Client: The target is the beta subunit of ADP-forming succinyl-CoA ligase from Alphaproteobacteria, or possibly one domain of it. The site spans several helices and loops, and the design is a 70-residue minibinder.

Target sequence: MQASNPVTSSLKEDFDLLCSAVRQAGDLCMRYFGQSPQHWEKEKNQPVSEADIAVNDLLHQQLQTPRPDYGWLSEETPDARHRLSCARVWVVDPIDGTKAFIQGKPEFTISVALVENRRPIGAVVHNPAKQEFYSAMLGMGAKCNDKPVRITARQTLENSRICGYEKMFAYEGWAHLWPQLTVENRNSVAYRLALVAGGQFDATLIMNAKNDWDIAAGDLLVHEAGGVVCGLDFKKLTYNNKATRHSGLMAGSDILMSEFATRIEHIKHKL

Starting binder: MDMEEPERLIRELNRESDEAVARVKDPEYREDASFKLFLAYVNANDATDGQFEAHAEEWRRLIEEVRRNA

The predicted pose of the binder on its target:
Amino acid sequence: MQASNPVTSSLKEDFDLLCSAVRQAGDLCMRYFGQSPQHWEKEKNQPVSEADIAVNDLLHQQLQTPRPDYGWLSEETPDARHRLSCARVWVVDPIDGTKAFIQGKPEFTISVALVENRRPIGAVVHNPAKQEFYSAMLGMGAKCNDKPVRITARQTLENSRICGYEKMFAYEGWAHLWPQLTVENRNSVAYRLALVAGGQFDATLIMNAKNDWDIAAGDLLVHEAGGVVCGLDFKKLTYNNKATRHSGLMAGSDILMSEFATRIEHIKHKL
Amino acid sequence: MDMEEPERLIRELNRESDEAVARVKDPEYREDASFKLFLAYVNANDATDGQFEAHAEEWRRLIEEVRRNA
């Protein structure tokens, strides 16, 4: 019987490494975020691009170098097939929420997941500008700044707080009208998911394509906070596939997701 | 940076979308056009990672396609 290449690091060891790396990345990110807005507008893509590269390089050095047998999937790194044969893969978005970052709004995040068997087993979503550090290790619950968090206890859709865009719910083609909702947006997809996990919103709906690195960390946060994340086909999402894009997703309690499903069912074939 | 420019453009493109769909006579195409322009709105409004301009250009292209086929 021949030995495979087993994972030799415990999840706890990898989770501690993950948290340490993202805290350092957050500090680095804030050095770029503090630059003058008027110089940014004349060179707006350049400062954000340098921050993305710098944070991606730091995370690679802190996560990948000590785990050379792990795969790497990052928005800022050209993709390679090696990750498809790895038992564990780091899935990284160095700065999610570029629009907010450029505008000086504190709605951007660093998002990192550790993925095994196509599912996240460790996750951090960090908003360094607001000093919010969301973390989860599979089976151990979700936390923000080391304090446990859970999804809301809301059981009805009416008057729910939804992270999304108000005009999405005003579209006249819905077969079932949405009740009155309180709708607020956040630019970062990872942050929307973290806020649902943290109980700041009851649910979120995303109807356009997003990548593994936008979603994987937030998925574990919501799961460990007692919620669900699913695609617009109502199936659990999987990560580290050959194709890394998802056509949309929703997150919240089982009850609220059933309410979303009744409205989405009639249009899901068009997605 | 003009921080209101994207919001103003989104409002304008929504108005143009509504007008273009309203001129479509064929009910099946009208429904299809309405849905395509709704998704174009979602893509532009939720495109925060430096891709707003590309999504806005595609949205304009779709509006013109609807106008031509109305």
């Amino acid at each position: 019987m021949q030995a495979s290449n087993p994972v030799t690091s415990s999840l706890k060891e990898d989770f501690d490494l993950l948290c340490s790396a993202v805290r350092q990345a957050g500090d680095l990110c804030m050095r770029y975020f503090g630059q003058s807005p008027q110089h940014w507008e004349k060179e707006k893509n350049q400062p954000v691009s340098e921050a993305d590269i710098a944070v991606n390089d730091l995370l690679h050095q802190q996560l990948q170098t000590p785990r050379p047998d792990y795969g790497w999937l990052s928005e800022e790194t050209p993709d390679a097939r090696h990750r498809l044969s790895c038992a564990r893969v780091w899935v990284v978005d160095p700065i999610d929420g570029t629009k907010a970052f450029i505008q000086g709004k504190p709605e951007f995040t660093i998002s990192v997941a550790l993925v095994e068997n196509r599912r996240p087993i460790g996750a951090v979503v960090h908003n360094p500008a607001k000093q919010e550090f969301y973390s989860a290790m599979l089976g151990m619950g979700a936390k923000c700044n080391d304090k446990p968090v859970r999804i809301t206890a809301r059981q009805t859709l009416e008057n729910s707080r939804i992270c999304g865009y108000e005009k999405m719910f005003a579209y006249e083609g819905w077969a079932h009208l949405w009740p009155q909702l309180t709708v607020e947006n956040r630019n970062s997809v990872a942050y929307r998911l973290a806020l649902v996990a943290g109980g700041q919103f009851d649910a979120t709906l995303i109807m356009n394509a997003k990548n593994d690195w936008d979603i994987a960390a937030g998925d574990l946060l919501v799961h460990e906070a007692g919620g669900v994340v699913c695609g617009l086909d109502f199936k659990k999402l999987t990560y580290n596939n050959k194709a890394t894009r998802h056509s949309g997703l929703m997150a919240g309690s089982d009850i609220l997701m059933s309410e979303f499903a009744t409205r989405i069912e009639h249009i899901k074939h068009k997605l | 940076m003009d921080m209101e420019e994207p919001e103003r453009l989104i409002r304008e493109l929504n108005r143009e979308s509504d007008e273009a769909v309203a001129r479509v006579k064929d009910p099946e195409y009208r429904e299809d056009a309405s849905f395509k322009l709704f998704l174009a709105y979602v893509n532009a409004n939720d495109a925060t990672d430096g891709q707003f301009e590309a999504h806005a250009e595609e949205w304009r292209r779709l509006i013109e396609e609807v106008r031509r086929n109305a």

Consultant: All the structures and binding effects here are predictions from modelled interfaces, not measurements. Each step makes one swap in the current lead, the best design so far, and is judged against it.

Client: What does Y41R, in the binder's second helix, do?

Consultant: It ranks far worse. Binder Y41 rests against target K167, whereas the arginine variant has no reliable placement on the target. Trading an aromatic ring for a positive charge beside a lysine may cause repulsion, though there are no dependable new contacts to confirm that.

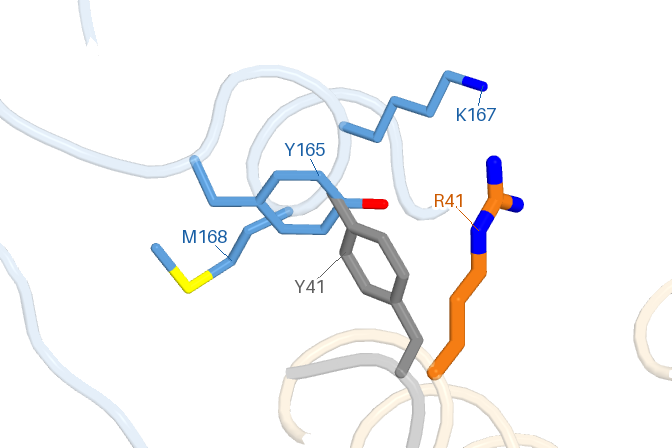
Y41R is shown with target Y165, K167 and M168, with the old side chain gray, the new one orange and the target's residues blue. Dashes in these pictures mark polar contacts in a single prediction; the text follows the consensus of the predictions, so the two can differ.

Client: And G50S, in the third helix?

Consultant: This also ranks far worse. Binder G50 has no consistent target partner, and with serine the binding geometry becomes uncertain, so contacts don't explain the drop. Perhaps the binder needs a backbone shape here that glycine adopts more easily.

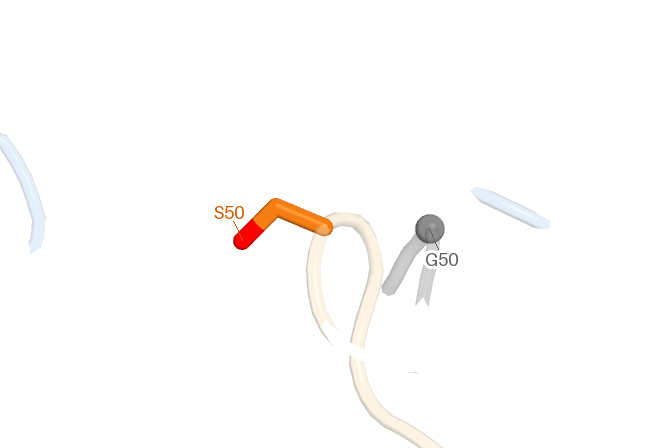
G50S is shown with no target residue near enough to draw.

Client: How does N14E fare in the first helix?

Consultant: The ranking is about level, so N14 stays. Both side chains lie against target K167, and glutamate adds a salt bridge to it. The cost of drawing two charges away from water may cancel their attraction.

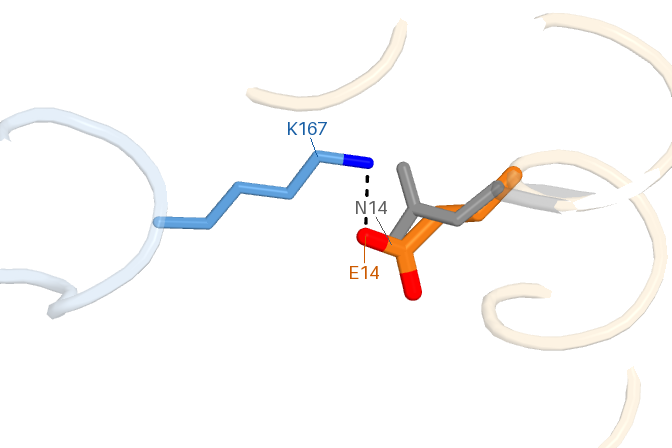
N14E is shown with target K167.

Client: What about N43Y, in the second helix?

Consultant: It ranks worse, leaving the starting design as the current lead. Binder N43 only grazes target N208, and the tyrosine variant settles into no convincing arrangement. The ring may be too bulky for this spot.

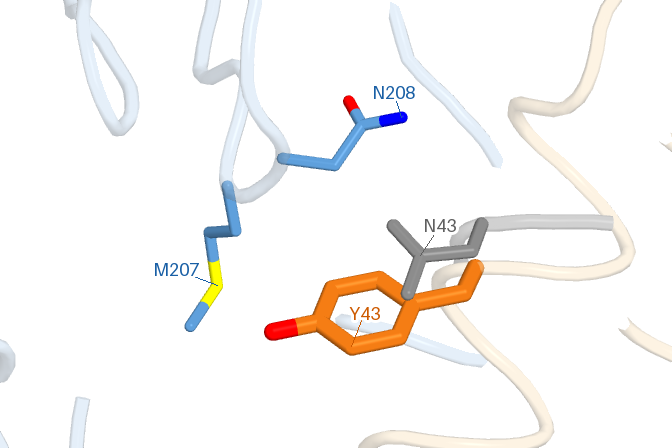
N43Y is shown with target M207 and N208.

Client: What happens with E31L, earlier in that helix?

Consultant: That step ranks better and becomes the current lead. Binder E31 forms a salt bridge with target K270; leucine instead lies against target E172 and makes a backbone hydrogen bond to Y171. The binder shifts, so its F35 gains target M207 and L271, and its E7 hydrogen-bonds to target Q103. Meanwhile binder F38 loses target Y171 and M207, and binder Y41 loses target K167. The benefit may come from this reseating as much as from leucine itself.

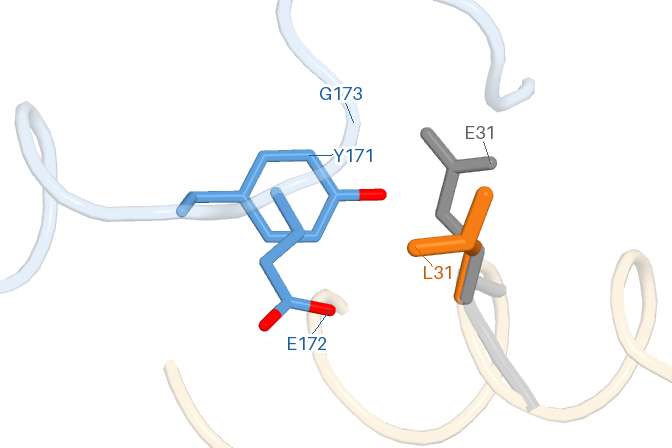
E31L is shown with target Y171, E172 and G173, the old binder overlaid on the new pose.

Client: With L31 in place, how does G50E do?

Consultant: It ranks worse, so glycine stays. Where G50 has no regular contact, glutamate just brushes target N45. Binder N14 and Y41 pick up contacts with target K167, but the binder's own N45 loses hydrogen bonds to target K99 and Y165, packing against Y165 instead. Together with the serine result, this suggests that a side chain at position 50 disturbs the local geometry.

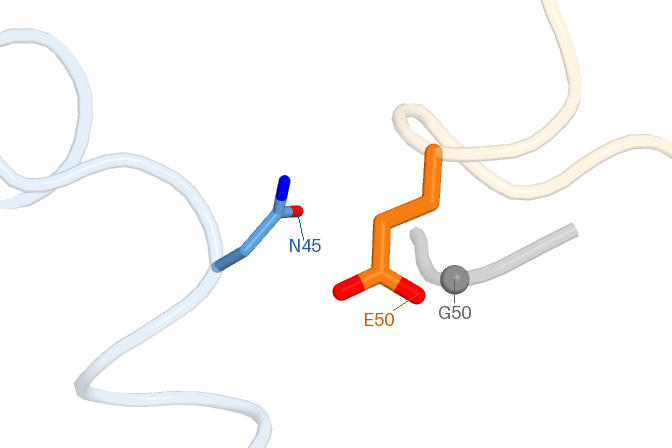
G50E is shown with target N45.

Client: What comes of F38W, midway along the second helix?

Consultant: The variant ranks worse and is set aside. Binder F38 sits against target Y165, K167 and M168. Tryptophan hydrogen-bonds to the backbone of the latter two and touches target M168, Y171, W174, M207 and I267. The binder moves, gaining contacts with target K167 through N14 and Y41, but losing hydrogen bonds to target Q103 and K99 and the contact between its L39 and target M207. The larger ring seems to win local contacts at the expense of the wider fit.

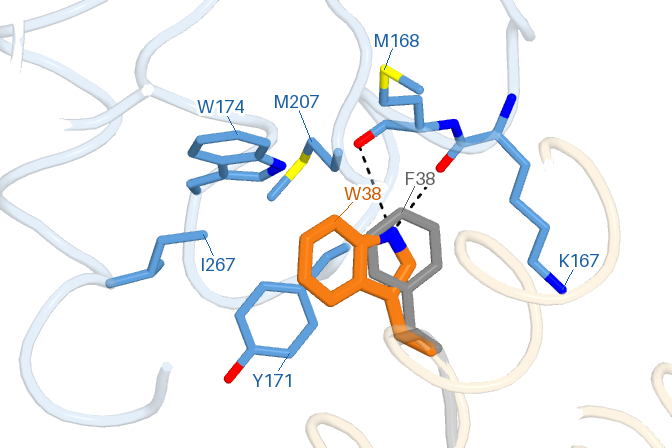
F38W is shown with target K167, M168, Y171, W174, M207 and I267, the old binder overlaid on the new pose.

Client: And D49P, in the third helix?

Consultant: Proline ranks better and is carried forward. The aspartate touches target V48, while proline settles against target I102, a nonpolar neighbor that plausibly suits its uncharged ring. Binder N14 also gains packing and a hydrogen bond with target K167, and binder D32 forms a salt bridge with target K270. These gains apparently outweigh binder F38 leaving target Y165 and binder N45 losing hydrogen bonds to target K99 and Y165.

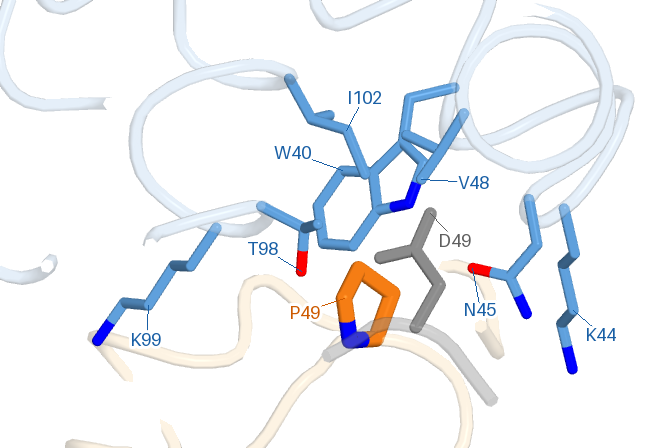
D49P is shown with target W40, K44, N45, V48, T98, K99 and I102.

Client: What does D2T do in the binder's opening loop?

Consultant: The ranking hardly moves, and D2 is kept. Aspartate has no lasting target contact and threonine only skims target W40, so there is probably little at stake for either.

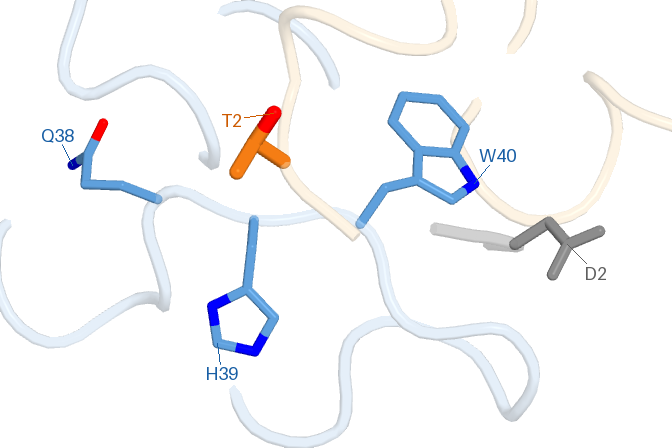
D2T is shown with target Q38, H39 and W40, the old binder overlaid on the new pose.

Client: How about I10M, in the first helix?

Consultant: It ranks far worse, so I10 remains. Isoleucine lightly touches target K99, and methionine holds no consistent contact. Binder N45 regains a hydrogen bond to target Y165, but binder D32 and F35 both lose target K270, and binder N14 stops packing against target K167. Direct contact explains little here; isoleucine may help hold the binder's helices in position.

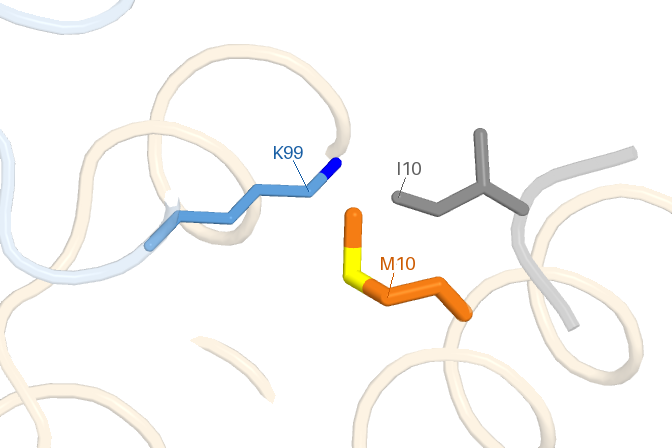
I10M is shown with target K99.

Client: Back at position 38, what is the result of F38I?

Consultant: This swap ranks better and joins L31 and P49 in the current lead. Both residues contact target K167 and M168, but isoleucine reaches target Y171 where phenylalanine meets M207. Binder L39 gains target M168, although binder D2 comes near the like-charged target E41. Since tryptophan also reaches Y171, that contact alone is an unlikely explanation. A compact hydrophobic side chain may simply let the helix sit more snugly.

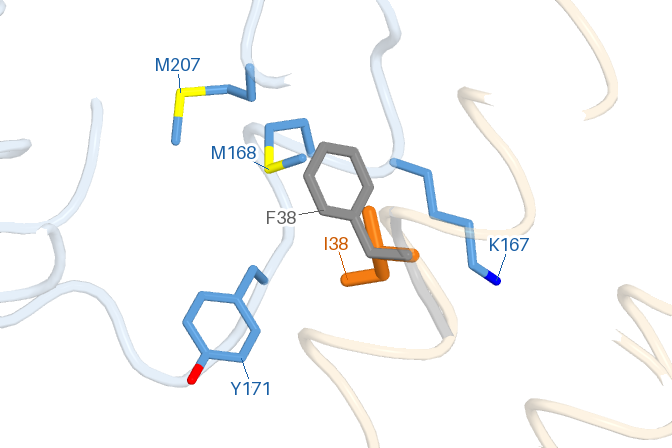
F38I is shown with target K167, M168, Y171 and M207.

Client: What follows from E7D, in the first helix?

Consultant: It is roughly a tie, so E7 stays. The shorter acid keeps the hydrogen bond to target Q103 and adds a salt bridge to target K99, while binder D2 moves clear of target E41. However, binder M3 loses its packing against E41, and binder N45 loses a backbone hydrogen bond to K99. The gains and losses appear to balance.

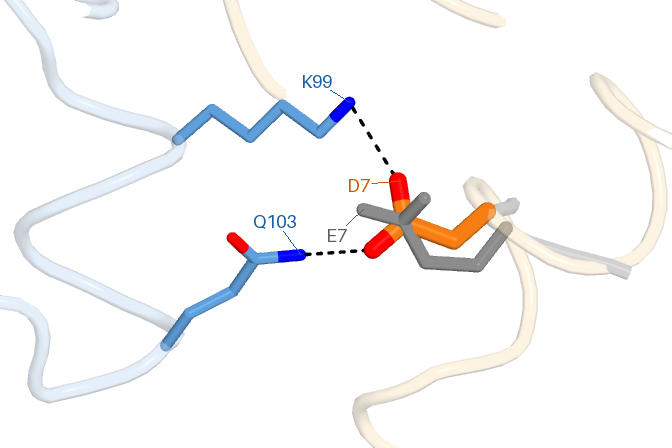
E7D is shown with target K99 and Q103.

Client: And D46N, in the second helix?

Consultant: Asparagine ranks far worse and is not kept. Binder D46 forms salt bridges with target R192 and K210, hydrogen-bonds to target Y165 and N208, and rests against Y165. Asparagine retains only the Y165 contacts, and binder M3 and L39 also lose some packing. Because the two side chains are nearly the same size, the missing negative charge is the likely cause.

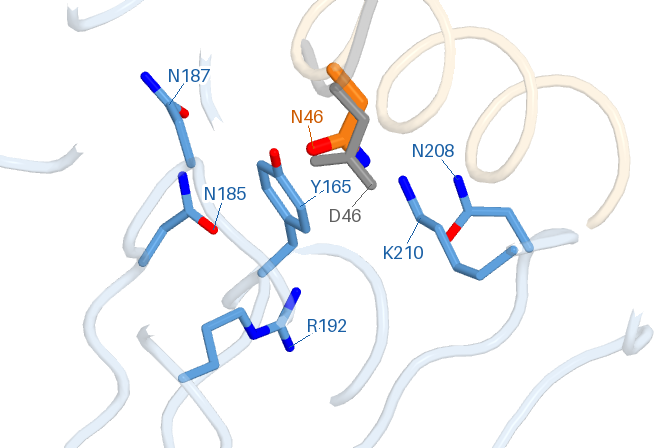
D46N is shown with target Y165, N185, N187, R192, N208 and K210.

Client: Where does M3E, in the opening loop, rank?

Consultant: About even with the current lead, which keeps M3. Methionine lies against target E41 and I102, whereas glutamate makes only glancing contact with target I102 and Q103. That packing seems to add little to predicted binding.

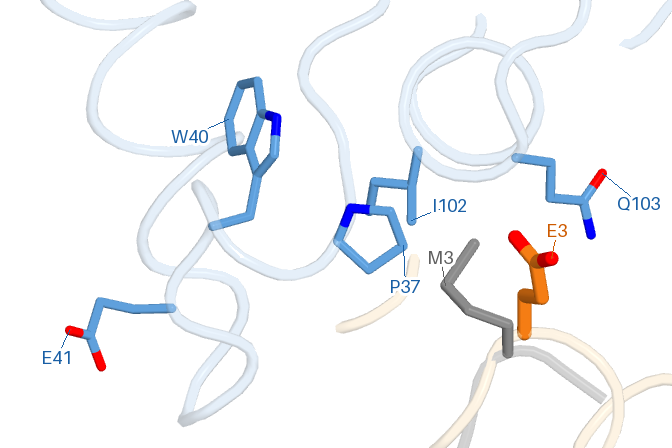
M3E is shown with target P37, W40, E41, I102 and Q103.

Client: What does D46Y do?

Consultant: It ranks far worse, so D46 stays. Tyrosine fits against target Y165, V189 and K210 and hydrogen-bonds to target R192, but both salt bridges and the hydrogen bond to target N208 disappear. Binder M3 also loses target E41. As with asparagine, a neutral residue seems unable to replace an acid between two positive charges.

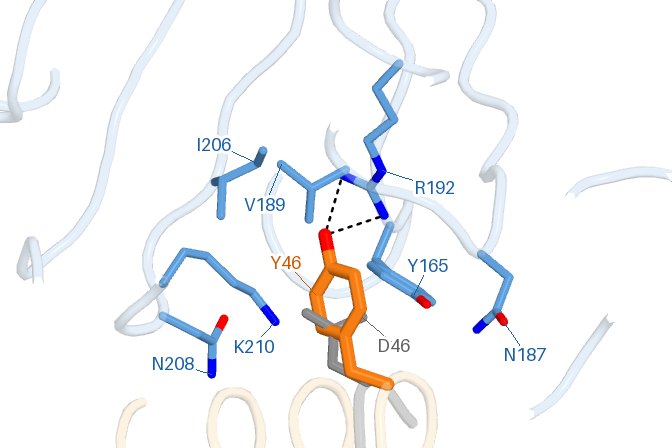
D46Y is shown with target Y165, N187, V189, R192, I206, N208 and K210.

Client: Which design is best overall?

Consultant: The one carrying E31L, F38I and D49P. It ranks far better than the start, and its interface is predicted with confidence.

Final binder: MDMEEPERLIRELNRESDEAVARVKDPEYRLDASFKLILAYVNANDATPGQFEAHAEEWRRLIEEVRRNA

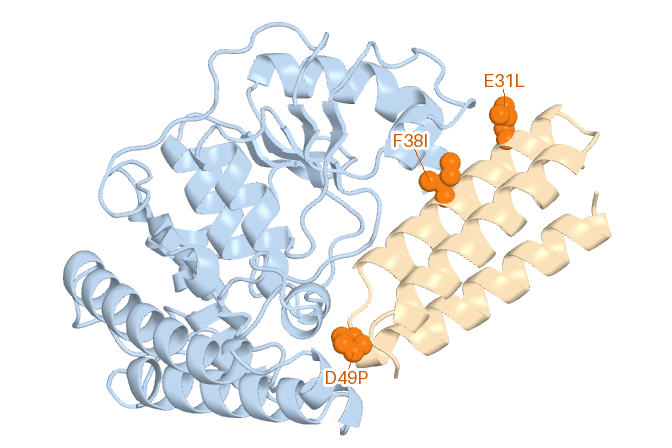
The final complex is shown with the target pale blue, the binder pale orange and the side chains that differ from the start as orange spheres.

Client: So what does this target want from a binder?

Consultant: The predictions favor an interface carried mainly by the binder's second helix, with aspartate at 46 facing target R192 and K210. They also favor leucine at 31 beside target E172 and G173, a compact isoleucine at 38 against target K167, M168 and Y171, and, in the third helix, proline at 49 against target T98 and I102. Binder F35 and L39 cover the hydrophobic patch around target M168 and M207, though no swap tests them.

On the binder, the predictions support keeping Y41, N43, I10 and G50, even though the last two scarcely meet the target. They argue against a neutral residue at 46, arginine at 41, tryptophan at 38, tyrosine at 43, methionine at 10, and serine or glutamate at 50. Extra salt bridges from positions 7 and 14, like the swaps in the opening loop, leave predicted binding about where it is.